# Editing a minibinder against a muconolactone isomerase domain

A surface that mixes hydrocarbon with polar groups poses two chemical problems at once. A binder has to shield the oily parts from water while finding partners for any charges and hydrogen-bonding groups it buries. This site, on a muconolactone isomerase domain-containing protein from Alphaproteobacteria, was such a surface, and the design aimed at it was a 65-residue helical minibinder. All structures and changes in binding described here were computed, not measured.

Target sequence: MTTAYRTAAALILGLAVCGSARAQSAPPPVPTTKILAIGTVDPGADIAKVREILPTEVRETVGLYLDGKIDQWYSLQGRTGVVFMLNVTDTAAAHAMLEKLPLGQAHLMTFELIPLGPLNPLRRLSD

Starting binder: SEEERKRYIKKSLEYLAEFLKKAEAHGKPLSPEEIEILRKFAIRAKNPQRFKEFLEQVFEALLAQ

This is the structural model for those sequences.
């Protein structure tokens, strides 16, 4: 959240500064087009319970992938967790979707959500 | 449409058949239970290309064993 906020704020400020004193047509804000979700199993989680839930978690996550809600997915290396690149663009909706998964319901996994948009400086390519 | 959906399911099942042959050829045959799970996903999938990409990732996971 903090990283995505800083990036968005910096780009918005840059666009505002580029406006003329008579700025009648400010560039539109950069839209959210993806959400990066970083899910980690809590360090104190009961591992036996995680293993019990995991097959159902996987099947429900495959459903999200096949429905196009998850665009890309990866296992974290060196930690227990996952990274999803989501096609869902509303942060509250993404949170609700992921909290319905069994590990989230059991309070064993948490997700950090980072909204992402197009690389805003590419708007300047034709300047 | 229902006709488009039937075409998608048919294509996804074709991809599944190809995947099962490939997995067996690499010494990784799937159990009947695993096959049935994948068939249910093939029928559920709304996009056959998405299902094919999913199977490619399953294959990669099988080879890593």
């Amino acid at each position: 959240m903090t990283t995505a906020y800083r990036t968005a704020a910096a780009l918005i400020l840059g666009l505002a500064v580029c406006g003329s004193a008579r700025a009648q047509s400010a560039p539109p804000p950069v839209p959210t087009t993806k959400i990066l979700a970083i899910g980690t199993v809590d360090p104190g989680a009961d591992i036996a319970k995680v293993r019990e839930i995991l097959p159902t978690e996987v099947r429900e996550t495959v459903g999200l992938y096949l429905d196009g809600k998850i665009d890309q997915w990866y296992s974290l290396q060196g930690r227990t967790g996952v990274v999803f690149m989501l096609n869902v663009t509303d942060t509250a909706a993404a949170h609700a979707m992921l909290e319905k998964l069994p590990l989230g319901q059991a309070h064993l996994m948490t997700f950090e959500l980072i909204p992402l948009g197009p690389l805003n400086p590419l708007r300047r390519l034709s300047d | 449409s229902e006709e488009e959906r039937k075409r998608y399911i048919k294509k996804s099942l074709e991809y599944l058949a190809e995947f099962l042959k490939k997995a067996e050829a690499h010494g990784k045959p799937l159990s009947p239970e695993e096959i049935e799970i994948l068939r249910k996903f093939a029928i559920r999938a709304k996009n056959p290309q998405r299902f094919k990409e999913f199977l490619e990732q399953v294959f990669e996971a099988l080879l890593a064993q």

The target offered a helical stretch bearing R59, V62, G63, Y65, L66 and D67, followed by loop residues G68 and I70 and strand residues D71 and W73. The binder faced it with F41 and R44 from helix 2, and R50, F54 and Q57 from helix 3. Each candidate was made from the working design, the best up to that point, and compared with it.

## E53W

Introduced into the starting design, E53W produced a large loss in predicted binding. Binder E53, in helix 3, had only grazed target Y65, whereas tryptophan packed against it. Binder A45 and K46 also gained contacts around target L66 and D67. However, binder R50 lost its hydrogen bond to the target D71 backbone, F54 left target W73, and Q57 lost its hydrogen bond to target Y65. The rigid ring probably shifted the interface, costing more than it added.

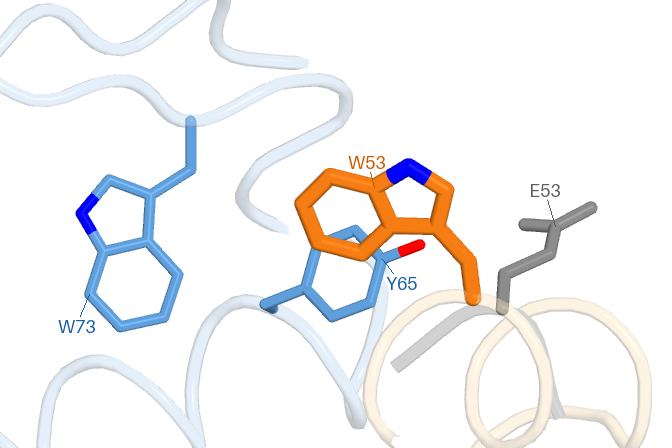
E53W beside target Y65 and W73, with the old side chain gray, the new one orange and target residues blue. These views use one predicted model apiece and draw its polar contacts as dashes; the text follows the consensus of the predictions, so the two can differ.

## K6A

For K6A, the predicted outcome was essentially unchanged affinity. Neither lysine nor alanine at this helix 1 position made a lasting contact with the target, consistent with a side chain outside the interface. The edit was not kept.

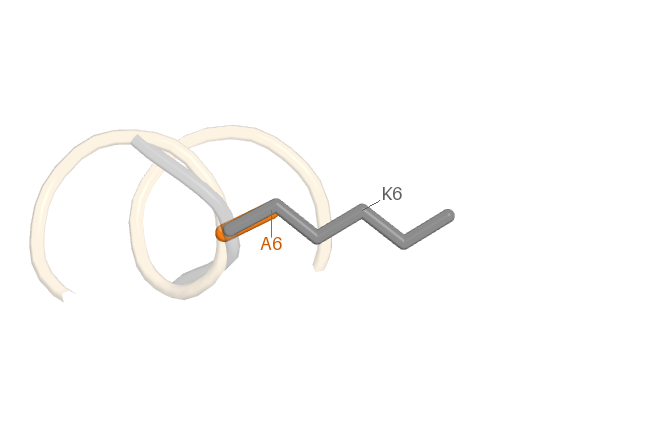
K6A, with no target residue near enough to be drawn.

## E53Y/F54T

Once E53Y/F54T was made, the modelled interaction was severely undermined. Binder F54 had rested against target V62, Y65, L66 and W73, a hydrophobic patch well suited to a phenyl ring. Threonine is shorter and partly polar, so it plausibly left that patch uncovered. The candidate could not be placed reliably on the target, and the share due to tyrosine at 53 remained unknown.

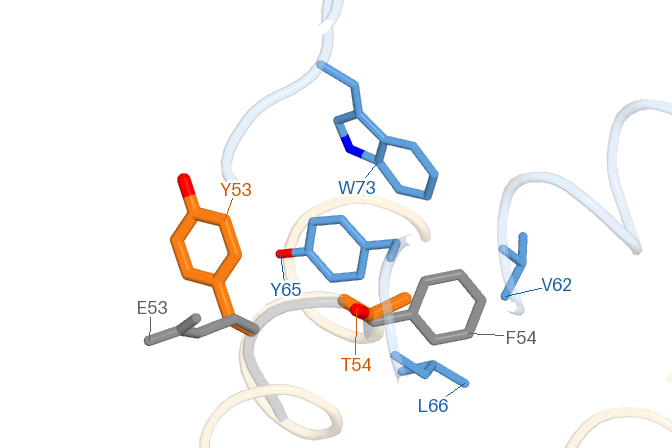
E53Y/F54T laid onto the earlier pose, with target V62, Y65, L66 and W73.

## F51A/F54S

In the working design, F51A/F54S caused a steep drop in predicted binding. Two helix 3 rings went together: F51, which brushed target L66, and the far more engaged F54. Alanine and serine offer little surface in their place. With no dependable bound arrangement to inspect, lost hydrophobic packing was a likely explanation, though neither edit was isolated.

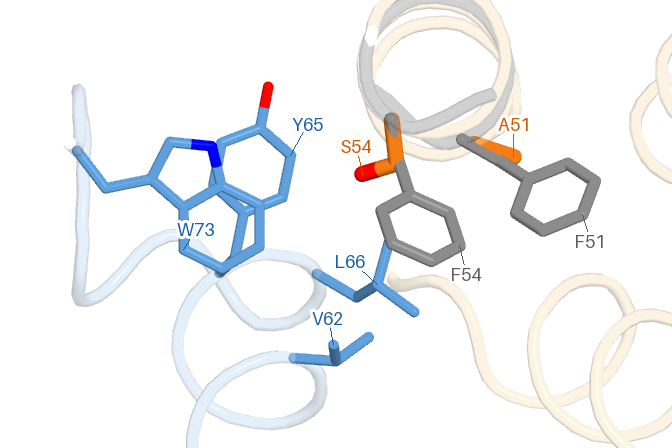
F51A/F54S laid onto the earlier pose, with target V62, Y65, L66 and W73.

## E53D/F54N

For E53D/F54N, the prediction was a large loss of affinity, and the binding geometry was uncertain. Aspartate kept the charge at binder position 53 on a shorter chain. Asparagine was the greater chemical departure, since an amide gives up favorable bonds to water when buried against residues like target V62 and L66. That made position 54 the stronger suspect.

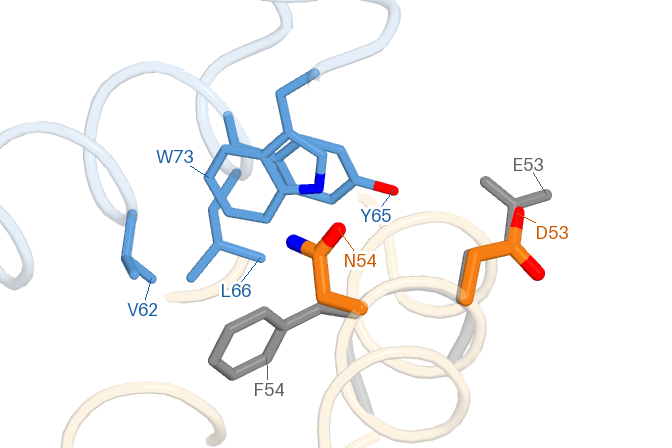
E53D/F54N laid onto the earlier pose, with target V62, Y65, L66 and W73.

## R44K/F54R

With R44K/F54R in place, the computed interaction was greatly weakened, and no trustworthy pose emerged. Binder R44 had lain against target G63 and formed a salt bridge with D67. Lysine retained the charge but had less reach, while arginine at 54 put a charge where a ring had covered hydrophobic surface. Either could have contributed.

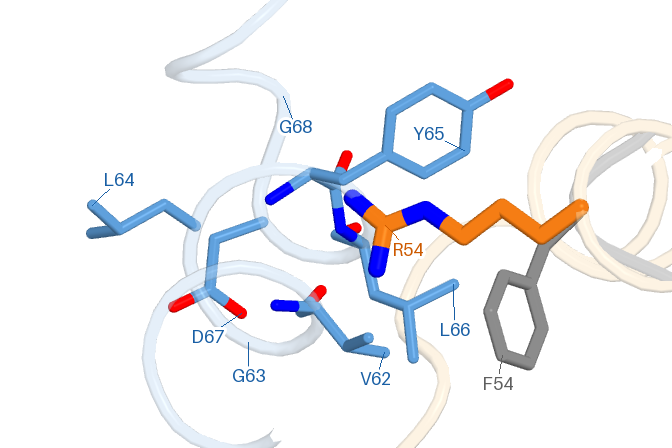
F54R from R44K/F54R, laid onto the earlier pose beside target residues V62 through G68.

## R44Y/R50K

Introduced together, R44Y/R50K produced a large predicted loss in binding. Tyrosine removed the positive partner of target D67. Binder R50 had hydrogen-bonded to the backbone of target Y65, I70 and D71, an arrangement suited to arginine's broad, donor-rich tip and harder for lysine to copy. Both polar anchors may have suffered, but the candidate's placement was too uncertain to tell.

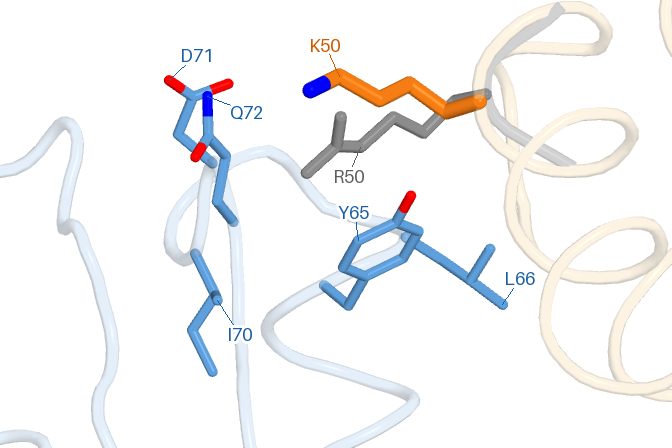
R50K from R44Y/R50K, laid onto the earlier pose near target Y65, I70 and D71.

## E53R/A61V

For E53R/A61V, the predicted outcome was a gain of affinity. Binder R53 only skimmed target Y65, as glutamate had, and position 61, further along helix 3, had no stable target contact before or after. The new contacts lay elsewhere: binder R50 packed against target G68, and F51 settled onto L66.

Reversing the charge at 53 may have suited the neighborhood of acidic target D71, or valine may have adjusted the binder's own packing. Their contributions were not separated, and both entered the working design.

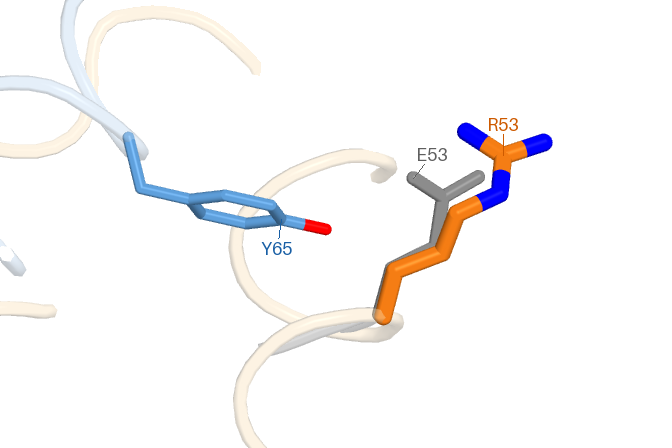
E53R from E53R/A61V, beside target Y65.

## Q57F

Once Q57F was made, the predicted interaction was weakened. Binder Q57 had hydrogen-bonded to target Y65 and W73 while packing against W73. Phenylalanine packed against both but could not replace those bonds, and a salt bridge that binder R50 made with target D71 in the working design also disappeared. Tyrosine and tryptophan carry polar groups as well as rings, and here those groups apparently needed a partner.

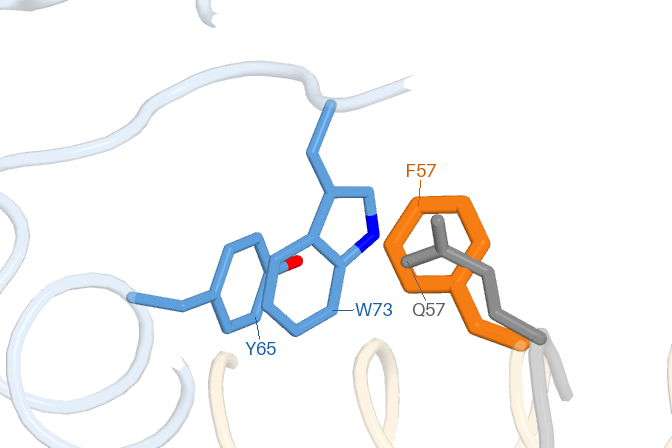
Q57F beside target Y65 and W73.

## S12N

Added to the working design, S12N produced a gain in predicted binding. Neither serine nor asparagine at this helix 1 position held a contact with the target, so the contacts did not explain the result. The edit was carried forward alongside E53R/A61V.

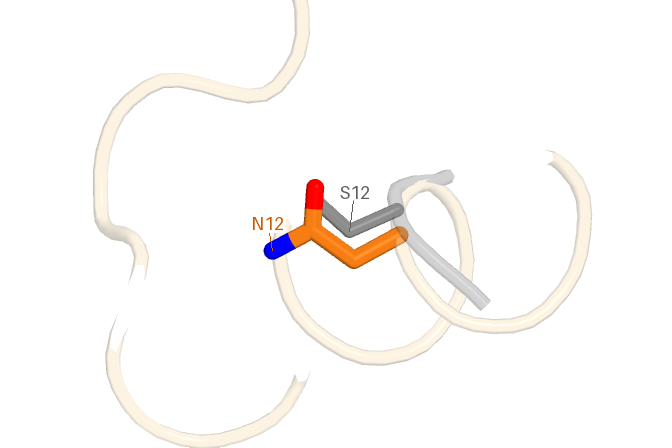
S12N, with no target residue within drawing range.

## F41W/F54M

For F41W/F54M, the computed result was a sharp fall in affinity. Tryptophan at binder position 41 packed against the same target residues as phenylalanine: R59, V62 and L66. Methionine at 54 only glanced off V62, Y65, L66 and W73. This suggested that a flexible hydrophobic chain was a poor substitute for the broad ring, although a cost from the larger W41 could not be excluded.

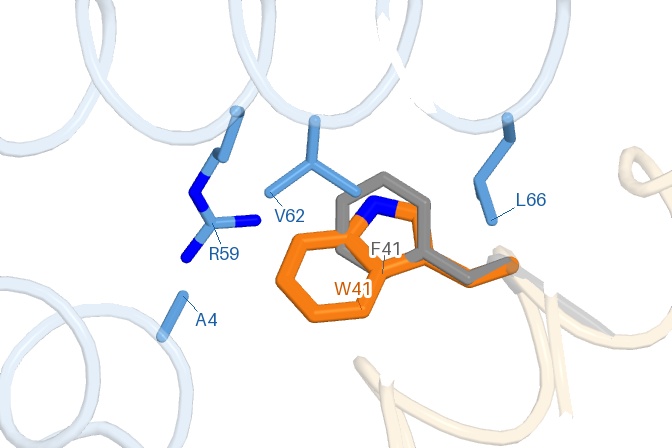
F41W from F41W/F54M near target R59, V62 and L66, with the old binder laid onto the new pose.

## Q57M

After Q57M, the modelled interaction was weaker. Methionine, close to glutamine in size, packed against target Y65 and W73 without hydrogen-bonding to either, and binder F54 lost its packing on W73. Together with Q57F, this pointed to the missing amide as the problem, whether the replacement was rigid or flexible.

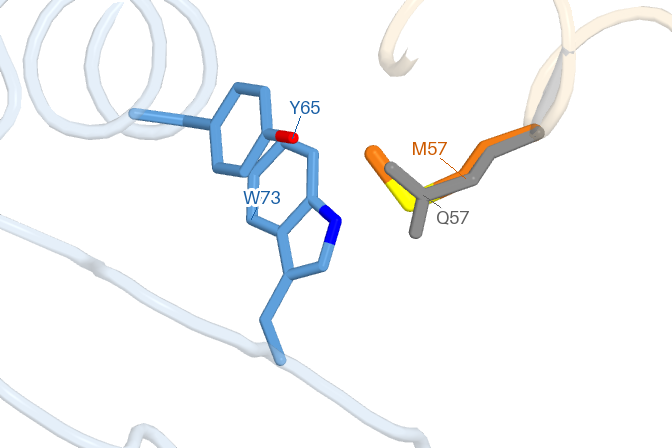
Q57M near target Y65 and W73, with the old binder laid onto the new pose.

## R50K

Introduced alone, R50K produced a loss in predicted binding. Binder K50 still packed against target Y65 and hydrogen-bonded to the backbone of I70 and D71. It lacked arginine's bond to the Y65 backbone, its packing on G68 and its salt bridge with D71. The charge was unchanged, so the likely difference was geometry: a flat guanidinium group can reach more widely spaced acceptors than a single ammonium group.

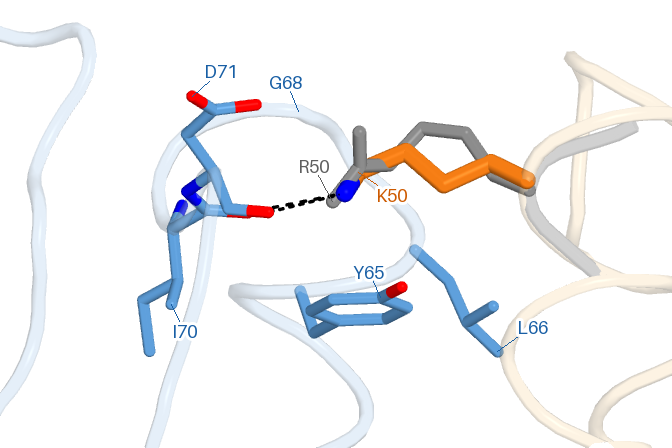
R50K among target Y65, L66, G68, I70 and D71.

## A45Y

For A45Y, the predicted outcome was a large loss of affinity. Binder A45, in the loop between helices 2 and 3, had nestled against target L66. Tyrosine extended that packing to G63 and D67, but the salt bridge between binder R44 and target D67 was lost. The ring appeared to crowd the space this pair needed.

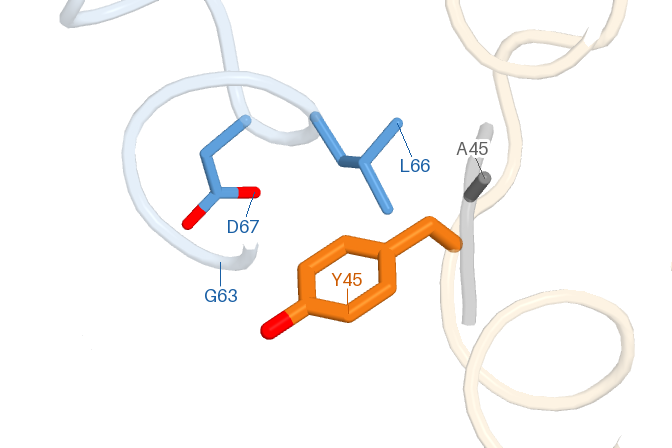
A45Y beside target G63, L66 and D67.

## R50Y/Q57Y

Once R50Y/Q57Y was made, the predicted interaction was badly undermined. Binder Y50 kept the packing on target Y65 and G68 and found a hydrogen bond to N87, but lost arginine's backbone bonds and salt bridge. Binder Y57 made only faint contact with target W73 and neither of glutamine's hydrogen bonds. Binder R53 took up a salt bridge with target D71, which evidently did not compensate for disturbing both polar positions.

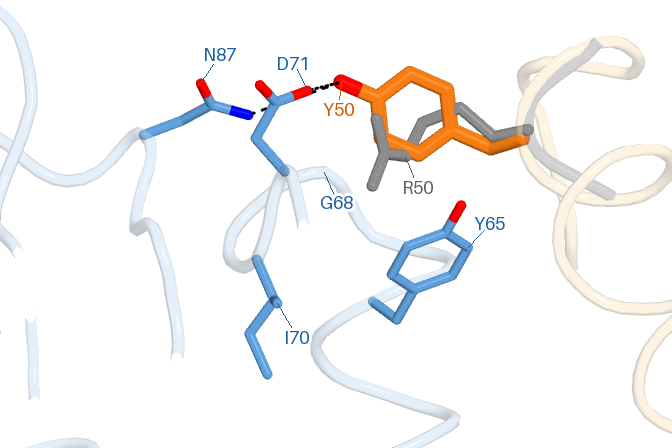
R50Y from R50Y/Q57Y near target Y65, G68, I70, D71 and N87, with the old binder laid onto the new pose.

## F41Q

In the working design, F41Q lowered predicted binding. Binder Q41 still packed against target V62 and L66 but no longer against R59. A phenyl ring can cover both aliphatic side chains and the hydrocarbon stem of an arginine, and the narrower, polar glutamine probably did this less well.

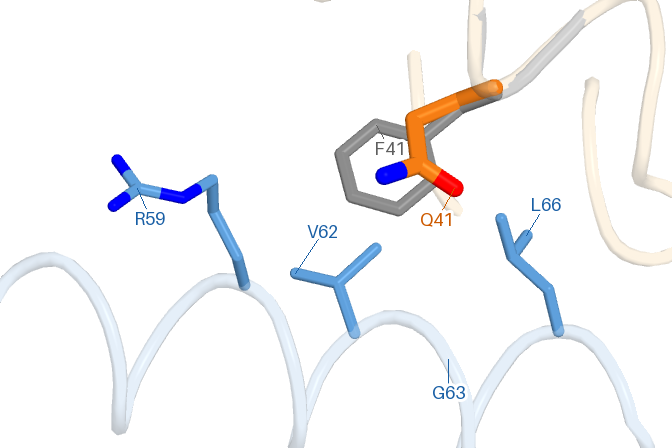
F41Q beside target R59, V62, G63 and L66.

## The final design

The best design overall carried S12N/E53R/A61V. Its predicted binding was far better than that of the starting design, and its interface was modelled with confidence. None of the three new side chains packed firmly against the target, so their benefit may have been indirect.

Final binder: SEEERKRYIKKNLEYLAEFLKKAEAHGKPLSPEEIEILRKFAIRAKNPQRFKRFLEQVFEVLLAQ

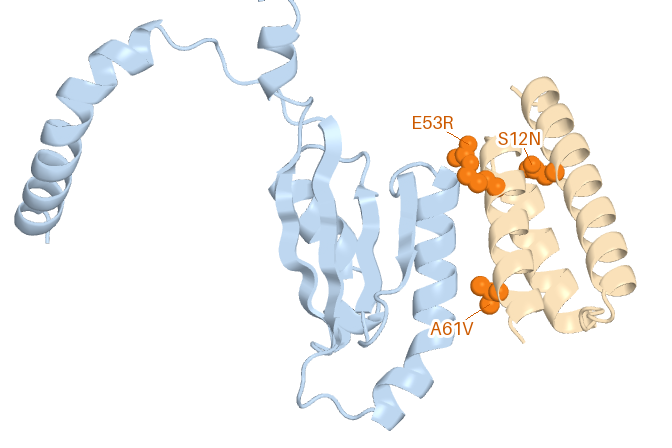
The final complex, with the target pale blue, the binder pale orange and the side chains changed from the start as orange spheres.

## What the target wanted from a binder

The predictions favored hydrophobic cover for the target helix. Binder F41 lay over target R59, V62 and L66, and F54 over V62, Y65, L66 and W73, with A45 and F51 adding contact at L66. Every candidate that replaced F54 fared much worse, although each also carried a second edit.

Around that patch, the predictions favored specific polar partners: arginine at binder position 50 for the backbone of target Y65, I70 and D71 and the charge of D71, and glutamine at 57 for Y65 and W73. Binder R44 supplied a positive partner for target D67, though it was never edited alone.

The changes to avoid, by these predictions, were small, polar or flexible replacements for F54, glutamine at 41, lysine at 50, nonpolar side chains at 57, and bulky rings at 45 or 53. Extra packing was a poor trade when it cost a hydrogen bond or salt bridge.